Student: How can a small protein grip a surface where greasy valines and leucines lie among charged side chains? That is the problem at this site on HslV, an ATP-dependent protease subunit.

The target sequence is MRQFDGTTILSVRRGGQVAVGGDGQVSLDKTRIKGNARKVRRLYGDKVIAGFAGGTADAFTLFERFEGKLEKHSGQLVRAAVEMAKDWRTDRYLRRLEALLIVADRDTSLMITGNGDVMEPEAHGVLAIGSGGAYAQAAARALVENTDLDARTITEKALHIAADICIYTNHTLTIETIGP

The starting minibinder is DDEEEQRDYTFLLRLLLMFAAKHGVRMSELFDVGIYPDADDFGLDVDDVYENPQLFLDAVLEKYNRR

A model of the two together, with the target as the first chain:
């Protein structure tokens, strides 16, 4: 089934800072429907950032369910993420959602999938999801390996590069950070 | 104490991620059979697992093979 797609999320962790950013485009097939969607949010008293890619009707539900896990586990991100992955795979409603989630706190970044998988970034500290994710990841990795730029700046520059390449990614960015 | 618990849970999750990669299985397959990043579930003390991670990995393999 075709759906409205929220497209590109990138997370970079470097030097005690984590940034999670996303573009504003929502597409239906080859048509741009919205250009200022907010795909990245702060959760749990601003201690956690979450970014969502996939069907936009599902974003609010996933953010709300994940925040509930954080509250249940006193803000313990990794336990909340494992429980979310378990519920996502087994819950009758959630398991039908086609989406990916990046979540981050002061210390840890994780990707959670609707298949019940949990993943950490590799040593470069980069996670990316969505239609422009590969482009954003490649640009971010190059910047991490070759510059002294901070996580926010790398995230911004890499998402703009992805927007220049990916027809489903625009230049209207939301970026949230934790740390200096 | 909560910070220590999160650190231990994260350490054990990383061991499960390593197990999954090595054995060609997905984390979801481990969760489906009740394998989680909790040393107590295997009768292990996390301090012993820090000293010898193979204790946890062997216990995980044994449980996974009995599924």
């Amino acid at each position: 089934m075709r759906q409205f797609d929220g497209t590109t999320i990138l997370s970079v962790r470097r030097g005690g800072q984590v940034a999670v950013g996303g573009d504003g485009q929502v597409s239906l097939d080859k048509t741009r429907i919205k250009g200022n969607a907010r795909k990245v949010r702060r959760l749990y008293g601003d201690k956690v950032i979450a970014g969502f890619a996939g069907g936009t009707a599902d974003a609010f539900t996933l953010f709300e369910r994940f925040e509930g896990k954080l509250e249940k586990h006193s803000g313990q991100l990794v336990r909340a993420a494992v429980e979310m992955a378990k519920d996502w795979r087994t819950d009758r409603y959630l398991r039908r959602l086609e989406a990916l989630l990046i979540v981050a706190d002061r210390d840890t970044s994780l990707m959670i999938t609707g298949n019940g998988d949990v993943m950490e970034p590799e040593a470069h500290g980069v996670l990316a999801i969505g239609s422009g994710g590969a482009y954003a990841q490649a640009a971010a990795r190059a910047l991490v390996e070759n510059t002294d730029l901070d996580a926010r700046t790398i995230t911004e520059k890499a998402l703009h590069i992805a927007a220049d390449i990916c027809i489903y990614t625009n230049h209207t960015l939301t970026i949230e950070t934790i740390g200096p | 104490d909560d910070e220590e618990e999160q650190r231990d849970y994260t350490f054990l999750l990383r061991l499960l991620l390593m197990f999954a990669a090595k054995h060609g299985v997905r984390m979801s397959e481990l969760f489906d059979v009740g394998i989680y990043p909790d040393a107590d579930d295997f009768g292990l003390d996390v301090d012993d697992v820090y000293e010898n991670p193979q204790l946890f990995l062997d216990a995980v393999l044994e449980k996974y093979n009995r599924r």

Tutor: The binder meets the site with two helices and nearby loops. It has 67 residues, so any higher number we mention belongs to the target. Every structure and every verdict on binding here is a computed prediction, with nothing measured.

Student: The first step is L17I. Leu17, in the binder's first helix, rests against the target's Glu120. Would the variant be predicted to bind less well than the parent sequence?

Tutor: Yes, less well. It has no reliable placement on the target. Isoleucine branches next to the backbone, which may suit this helical position poorly.

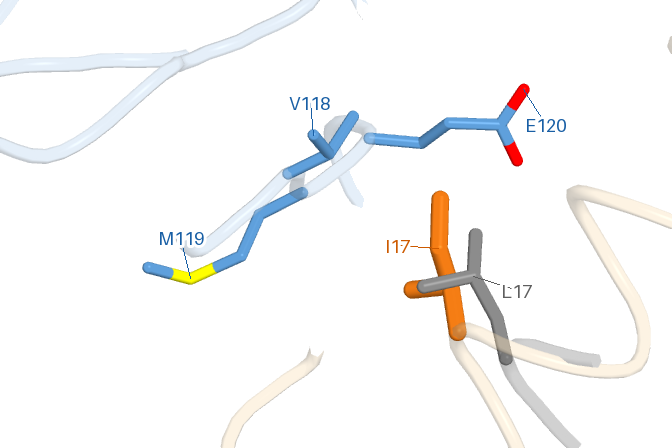
L17I near target Val118, Met119 and Glu120, with the old side chain gray, the new one orange and target residues blue. The close-ups each come from a single predicted structure, whose polar contacts are dashed; the text counts only contacts that most of the models share.

Student: Next, L17I comes with D2K, where Asp2 only grazes the target's Gln76. Any predicted binding penalty?

Tutor: Yes, a penalty, and again the docking is uncertain. Since L17I already hurts alone, this says little about Lys2.

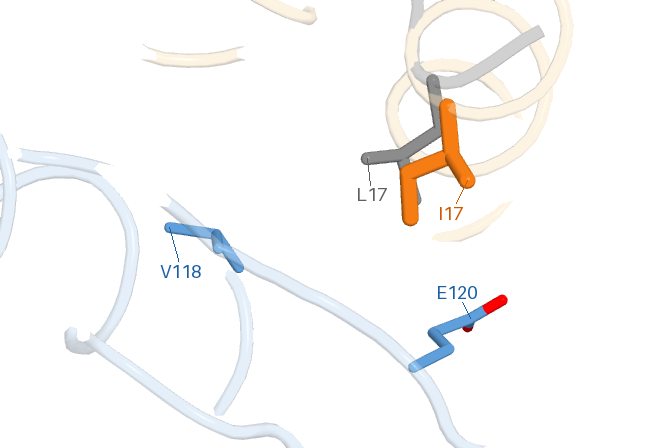
L17I in the paired replacement, beside target Val118 and Glu120.

Student: Tyr9, in the first helix, lies across the target's Val78, Arg79 and Val82. Is modelled binding better after Y9M, or not?

Tutor: It's worse, with no convincing bound arrangement. A flexible methionine probably cannot cover that target helix as a broad ring does.

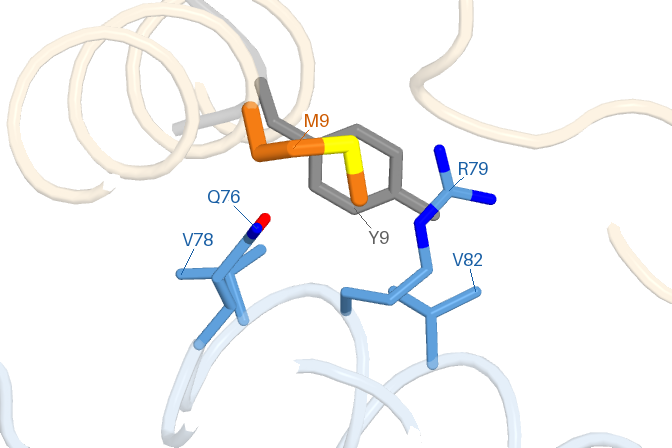
Y9M with target Gln76, Val78, Arg79 and Val82.

Student: Would Y9W, at the same spot, be expected to bind less well than the parent sequence?

Tutor: No, about as well, so tyrosine stays. Tryptophan touches the same residues, although the binder's Thr10 loses contact with Val78. Another large aromatic ring apparently does the same job.

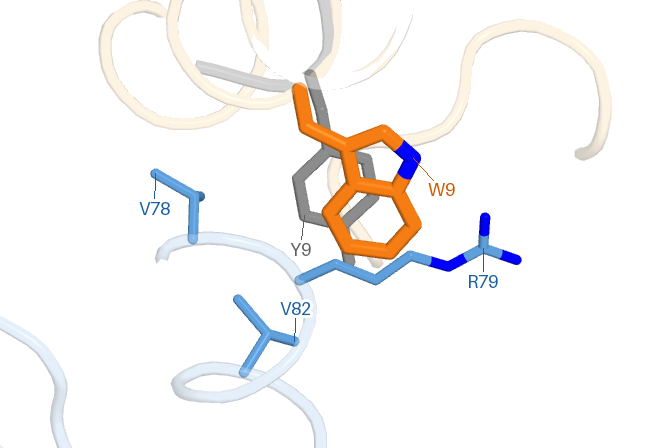
Y9W with target Val78, Arg79 and Val82.

Student: Met27, in the second helix, hydrogen-bonds through its backbone to the target's Asp117. Any computed penalty from M27F?

Tutor: Yes, a penalty, and the binder's position becomes doubtful. A backbone bond doesn't explain a side-chain preference; perhaps the rigid ring disturbs local packing.

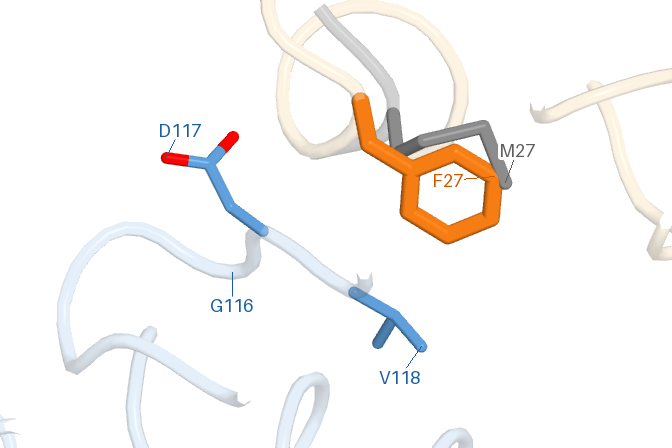
M27F beside target Gly116, Asp117 and Val118.

Student: And with M27E at that backbone contact, is predicted binding better?

Tutor: No, worse, again without a dependable complex. Glutamate might repel Asp117, but uncharged phenylalanine also loses, so methionine's flexible, nonpolar shape may be what matters.

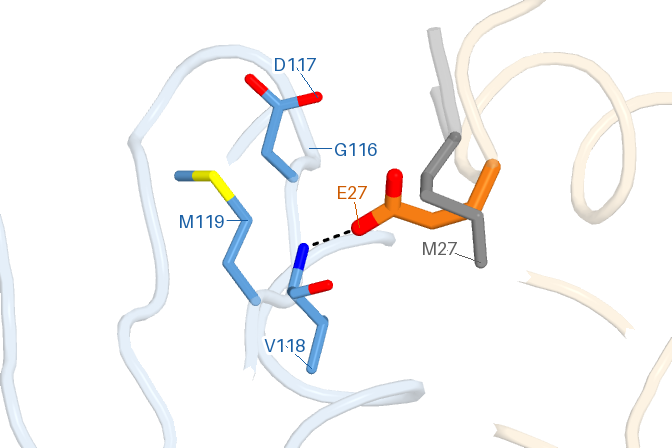
M27E beside target Gly116, Asp117, Val118 and Met119.

Student: This step combines M27Q with R26I, where the loop residue Arg26 leans on Asp117. Would the pair be predicted to bind less well?

Tutor: Yes, less well, and no trustworthy arrangement emerges. Losing a positive charge near Asp117 could hurt, as could losing methionine, and we cannot separate the two.

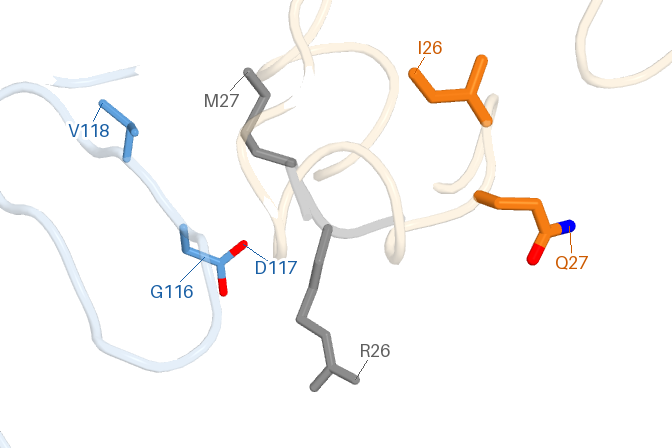
R26I and M27Q laid onto the earlier design's pose, near target Gly116, Asp117 and Val118.

Student: Gln6, in the first helix, touches the target's Gln76 and hydrogen-bonds to the backbone of Leu77. Any modelled penalty from Q6Y?

Tutor: None; it's a bonus, and Q6Y enters the parent sequence. Tyr6 keeps those contacts, reaches Val78 and Arg79, and adds a hydrogen bond to the Val78 backbone. The binder's Leu13 also gains contact with Val82. Tyrosine likely suits this spot because it pairs a broad packing surface with a hydrogen-bonding tip.

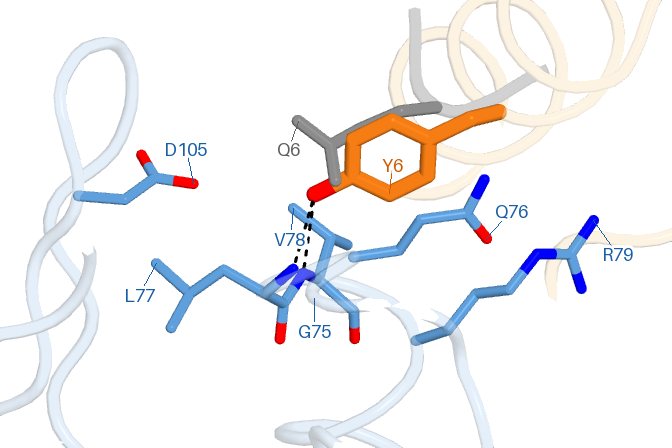
Q6Y among target Gln76, Leu77, Val78 and Arg79.

Student: In this new parent sequence, Arg26 both touches Asp117 and forms a salt bridge with it. Is computed binding better after R26K, or not?

Tutor: Not better; unchanged, so arginine stays. Lysine keeps the contact without the salt bridge, suggesting that this bridge contributes little.

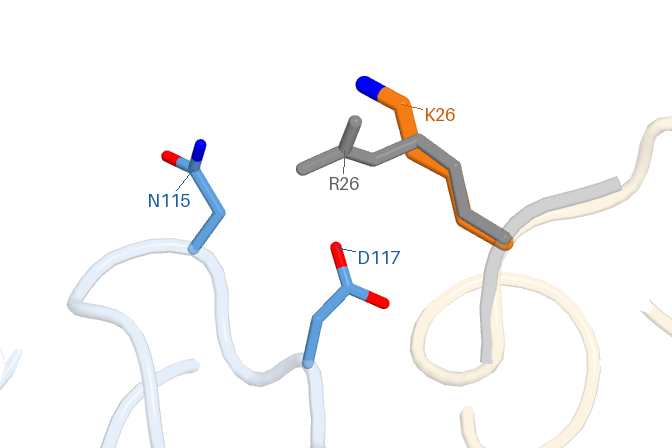
R26K near target Asn115 and Asp117.

Student: Arg14, in the first helix, lies against the target's Glu120 and forms a salt bridge. Would R14E be expected to bind less well?

Tutor: Yes, far less well. Glu14 puts a negative charge close to Glu120, presumably turning attraction into repulsion.

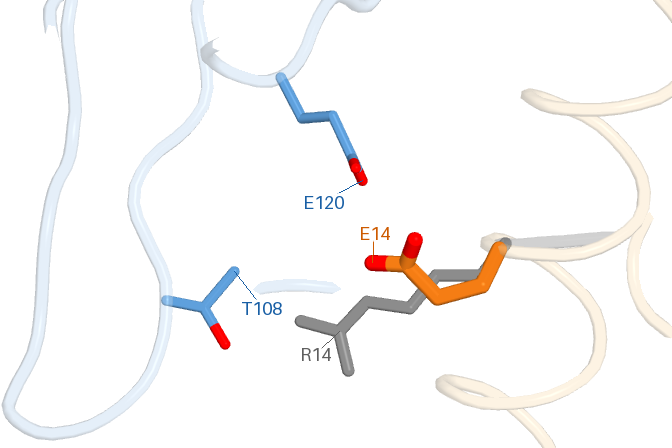
R14E with target Thr108 and Glu120.

Student: Back to Tyr9, over Val78, Arg79 and Val82. Any predicted penalty from Y9H?

Tutor: Yes, a large one, with no credible docking. Histidine is aromatic but smaller and more polar. Taken with methionine and tryptophan, it suggests this position needs a large, mostly nonpolar ring.

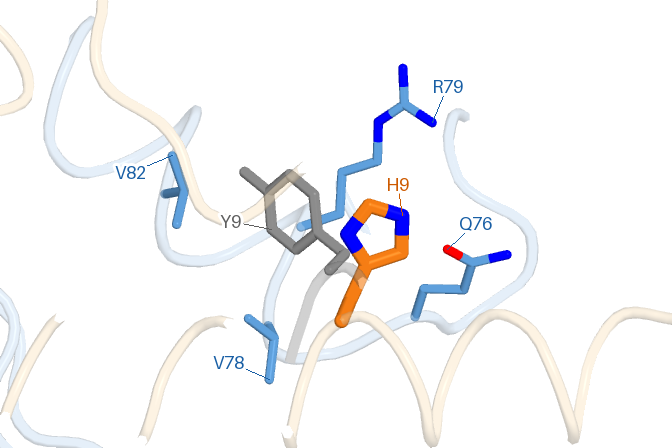
Y9H with target Gln76, Val78, Arg79 and Val82.

Student: Ser28, in the second helix, touches the target's Arg89 and Gly116, and hydrogen-bonds to Asp117 through both backbone and side chain. Is modelled binding better after S28K?

Tutor: No, it's worse. Lys28 keeps the backbone bond but loses the side-chain one, and lies against Asn115 and Asp117 instead. The binder's Phe31 gains contact with Ala85, evidently not enough to compensate. Serine's short hydroxyl probably fits here better than a long chain, even one whose charge complements Asp117.

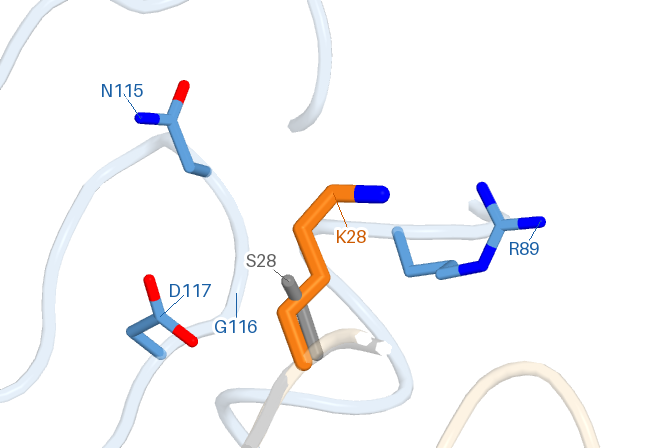
S28K among target Arg89, Asn115, Gly116 and Asp117.

Student: Now R26K, beside Asp117, returns with D32S. Asp32, in the second helix, contacts the target's Arg89 and makes a salt bridge. Would this variant be predicted to bind less well?

Tutor: No, better, and both replacements join the parent sequence. Lys26 still touches Asp117, Ser32 only brushes Arg89, and Ser28 now nestles against Asp117. R26K alone is neutral, which points to D32S, by itself or together with Lys26. The contacts don't clearly explain why giving up salt bridges helps.

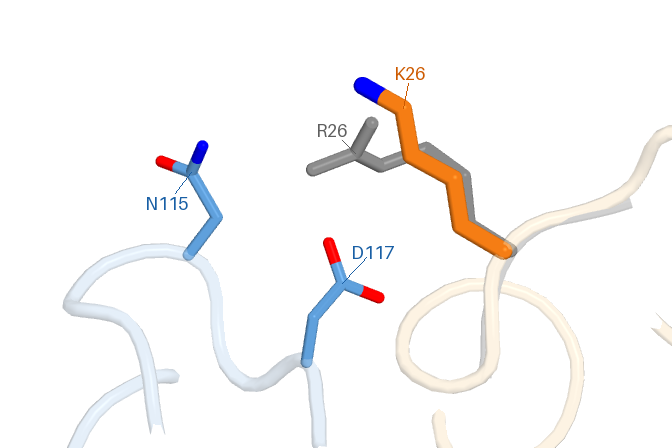
R26K in the paired replacement, near target Asn115 and Asp117.

Student: Tyr6 covers Gln76, Val78 and Arg79 and bonds to the target's backbone. Any computed penalty from Y6E?

Tutor: Yes, a penalty. Glu6 keeps only the Gln76 contact and the Leu77 backbone bond, and Leu13 loses Val82. That resembles the original glutamine, supporting the idea that tyrosine's extra reach matters.

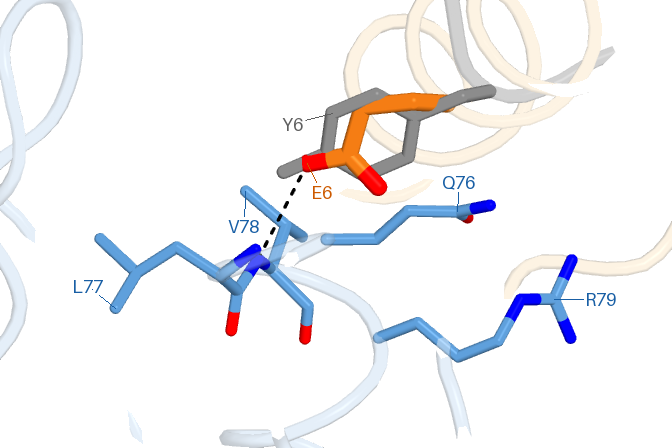
Y6E beside target Gln76, Leu77, Val78 and Arg79.

Student: Leu13, in the first helix, touches Val78 and Val82, while Phe31, in the second, touches Val82, Ala85 and Val118. Is predicted binding better after L13I with F31K, or not?

Tutor: It's far worse, and the binder cannot be placed with confidence. Putting charged lysine on a nonpolar patch is a plausible cause, but isoleucine's branching may contribute too.

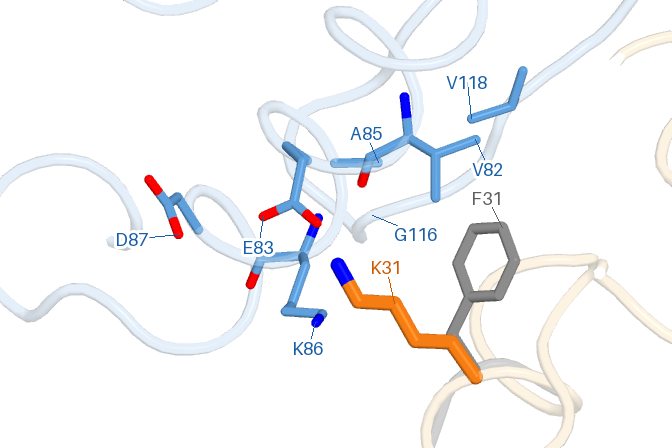
F31K laid onto the earlier design's pose, near target Val82, Ala85, Lys86 and Val118.

Student: Y6L with R14Q replaces the tyrosine bonded to the Leu77 and Val78 backbone and the arginine paired with Glu120. Would that be expected to bind less well?

Tutor: Yes, far less well, leaving the complex ill-defined. Leucine has no hydroxyl and glutamine no charge, so either loss, or both, could be responsible.

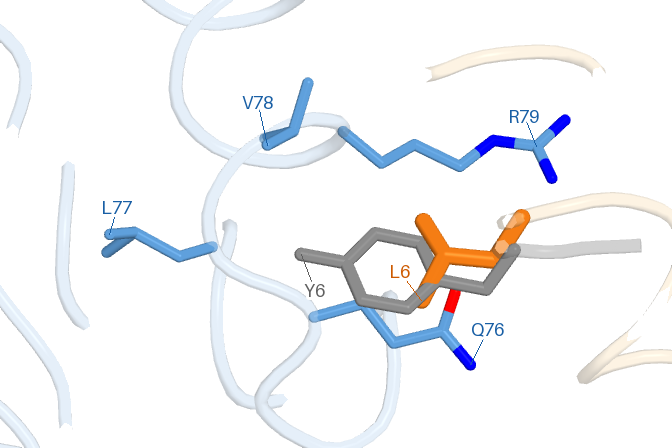
Y6L beside target Gln76, Leu77, Val78 and Arg79.

Student: Glu5, in the first helix, hardly reaches the target's Arg79, while Arg14 pairs with Glu120. Any modelled penalty from E5R with R14V?

Tutor: Yes, a large one, with no reliable bound position. Valine cannot make the salt bridge, which fits the other Arg14 results, though Arg5 might also repel Arg79.

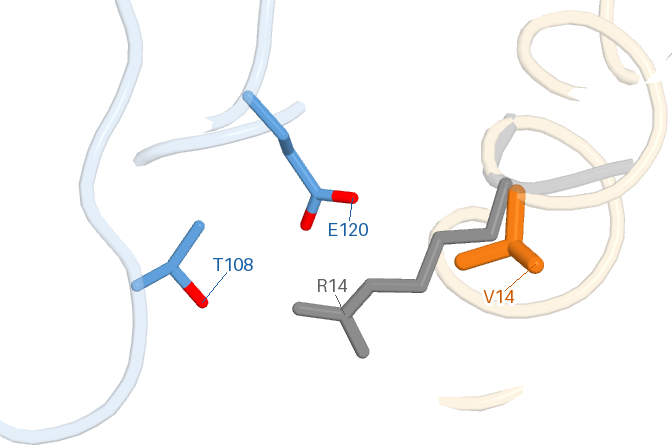
R14V laid onto the earlier design's pose, with target Thr108 and Glu120.

Student: Leu13 sits against Val78 and Val82. Is predicted binding better after L13F, or not?

Tutor: Better, yes, and the replacement is kept. Phe13 holds both valines and also reaches Leu110 and Val118 in the target's strands. The larger ring seems to fill nonpolar space that leucine leaves open.

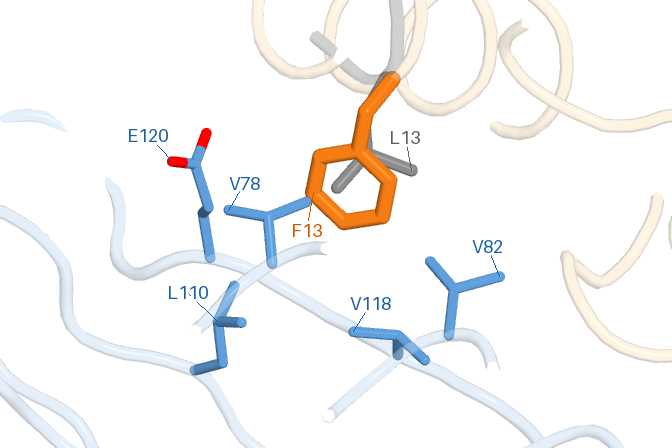
L13F among target Val78, Val82, Leu110 and Val118.

Student: Which design comes out best overall?

Tutor: The one carrying Q6Y, L13F, R26K and D32S. It is predicted to bind far better than the starting design, with a confidently modelled interface.

Its sequence is DDEEEYRDYTFLFRLLLMFAAKHGVKMSELFSVGIYPDADDFGLDVDDVYENPQLFLDAVLEKYNRR

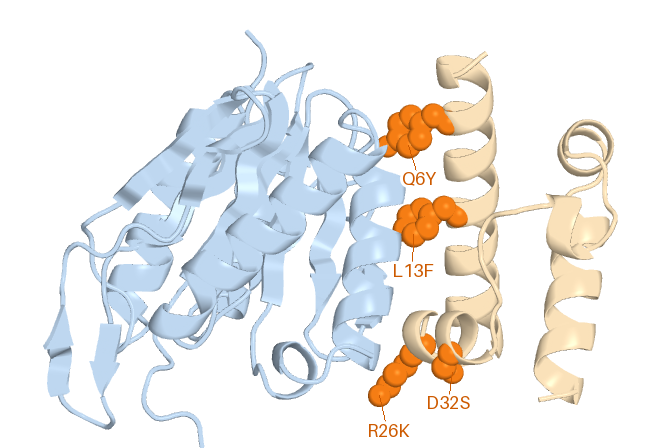
The whole final complex, with the target pale blue, the binder pale orange and side chains that differ from the start as orange spheres.

Student: So what does this target want from a binder?

Tutor: The predictions favor large aromatic rings over the nonpolar patch around the target's Val78, Val82 and Val118: phenylalanine at binder position 13, tyrosine or tryptophan at 9, and probably phenylalanine at 31, though that one is never changed alone. At 6 they favor tyrosine, which both packs and bonds to the target's backbone.

Around that patch, they favor Arg14 opposite the target's Glu120 with Leu17 alongside, and Met27 and a small, hydrogen-bonding Ser28 at the target's Asp117. Salt bridges appear unequal: the one from Arg14 looks important, whereas Lys26 and Ser32 together do well without theirs.

They argue against a negative charge at 14, methionine or histidine at 9, glutamate at 6, isoleucine at 17, phenylalanine or glutamate at 27, and lysine at 28 or, less certainly, at 31.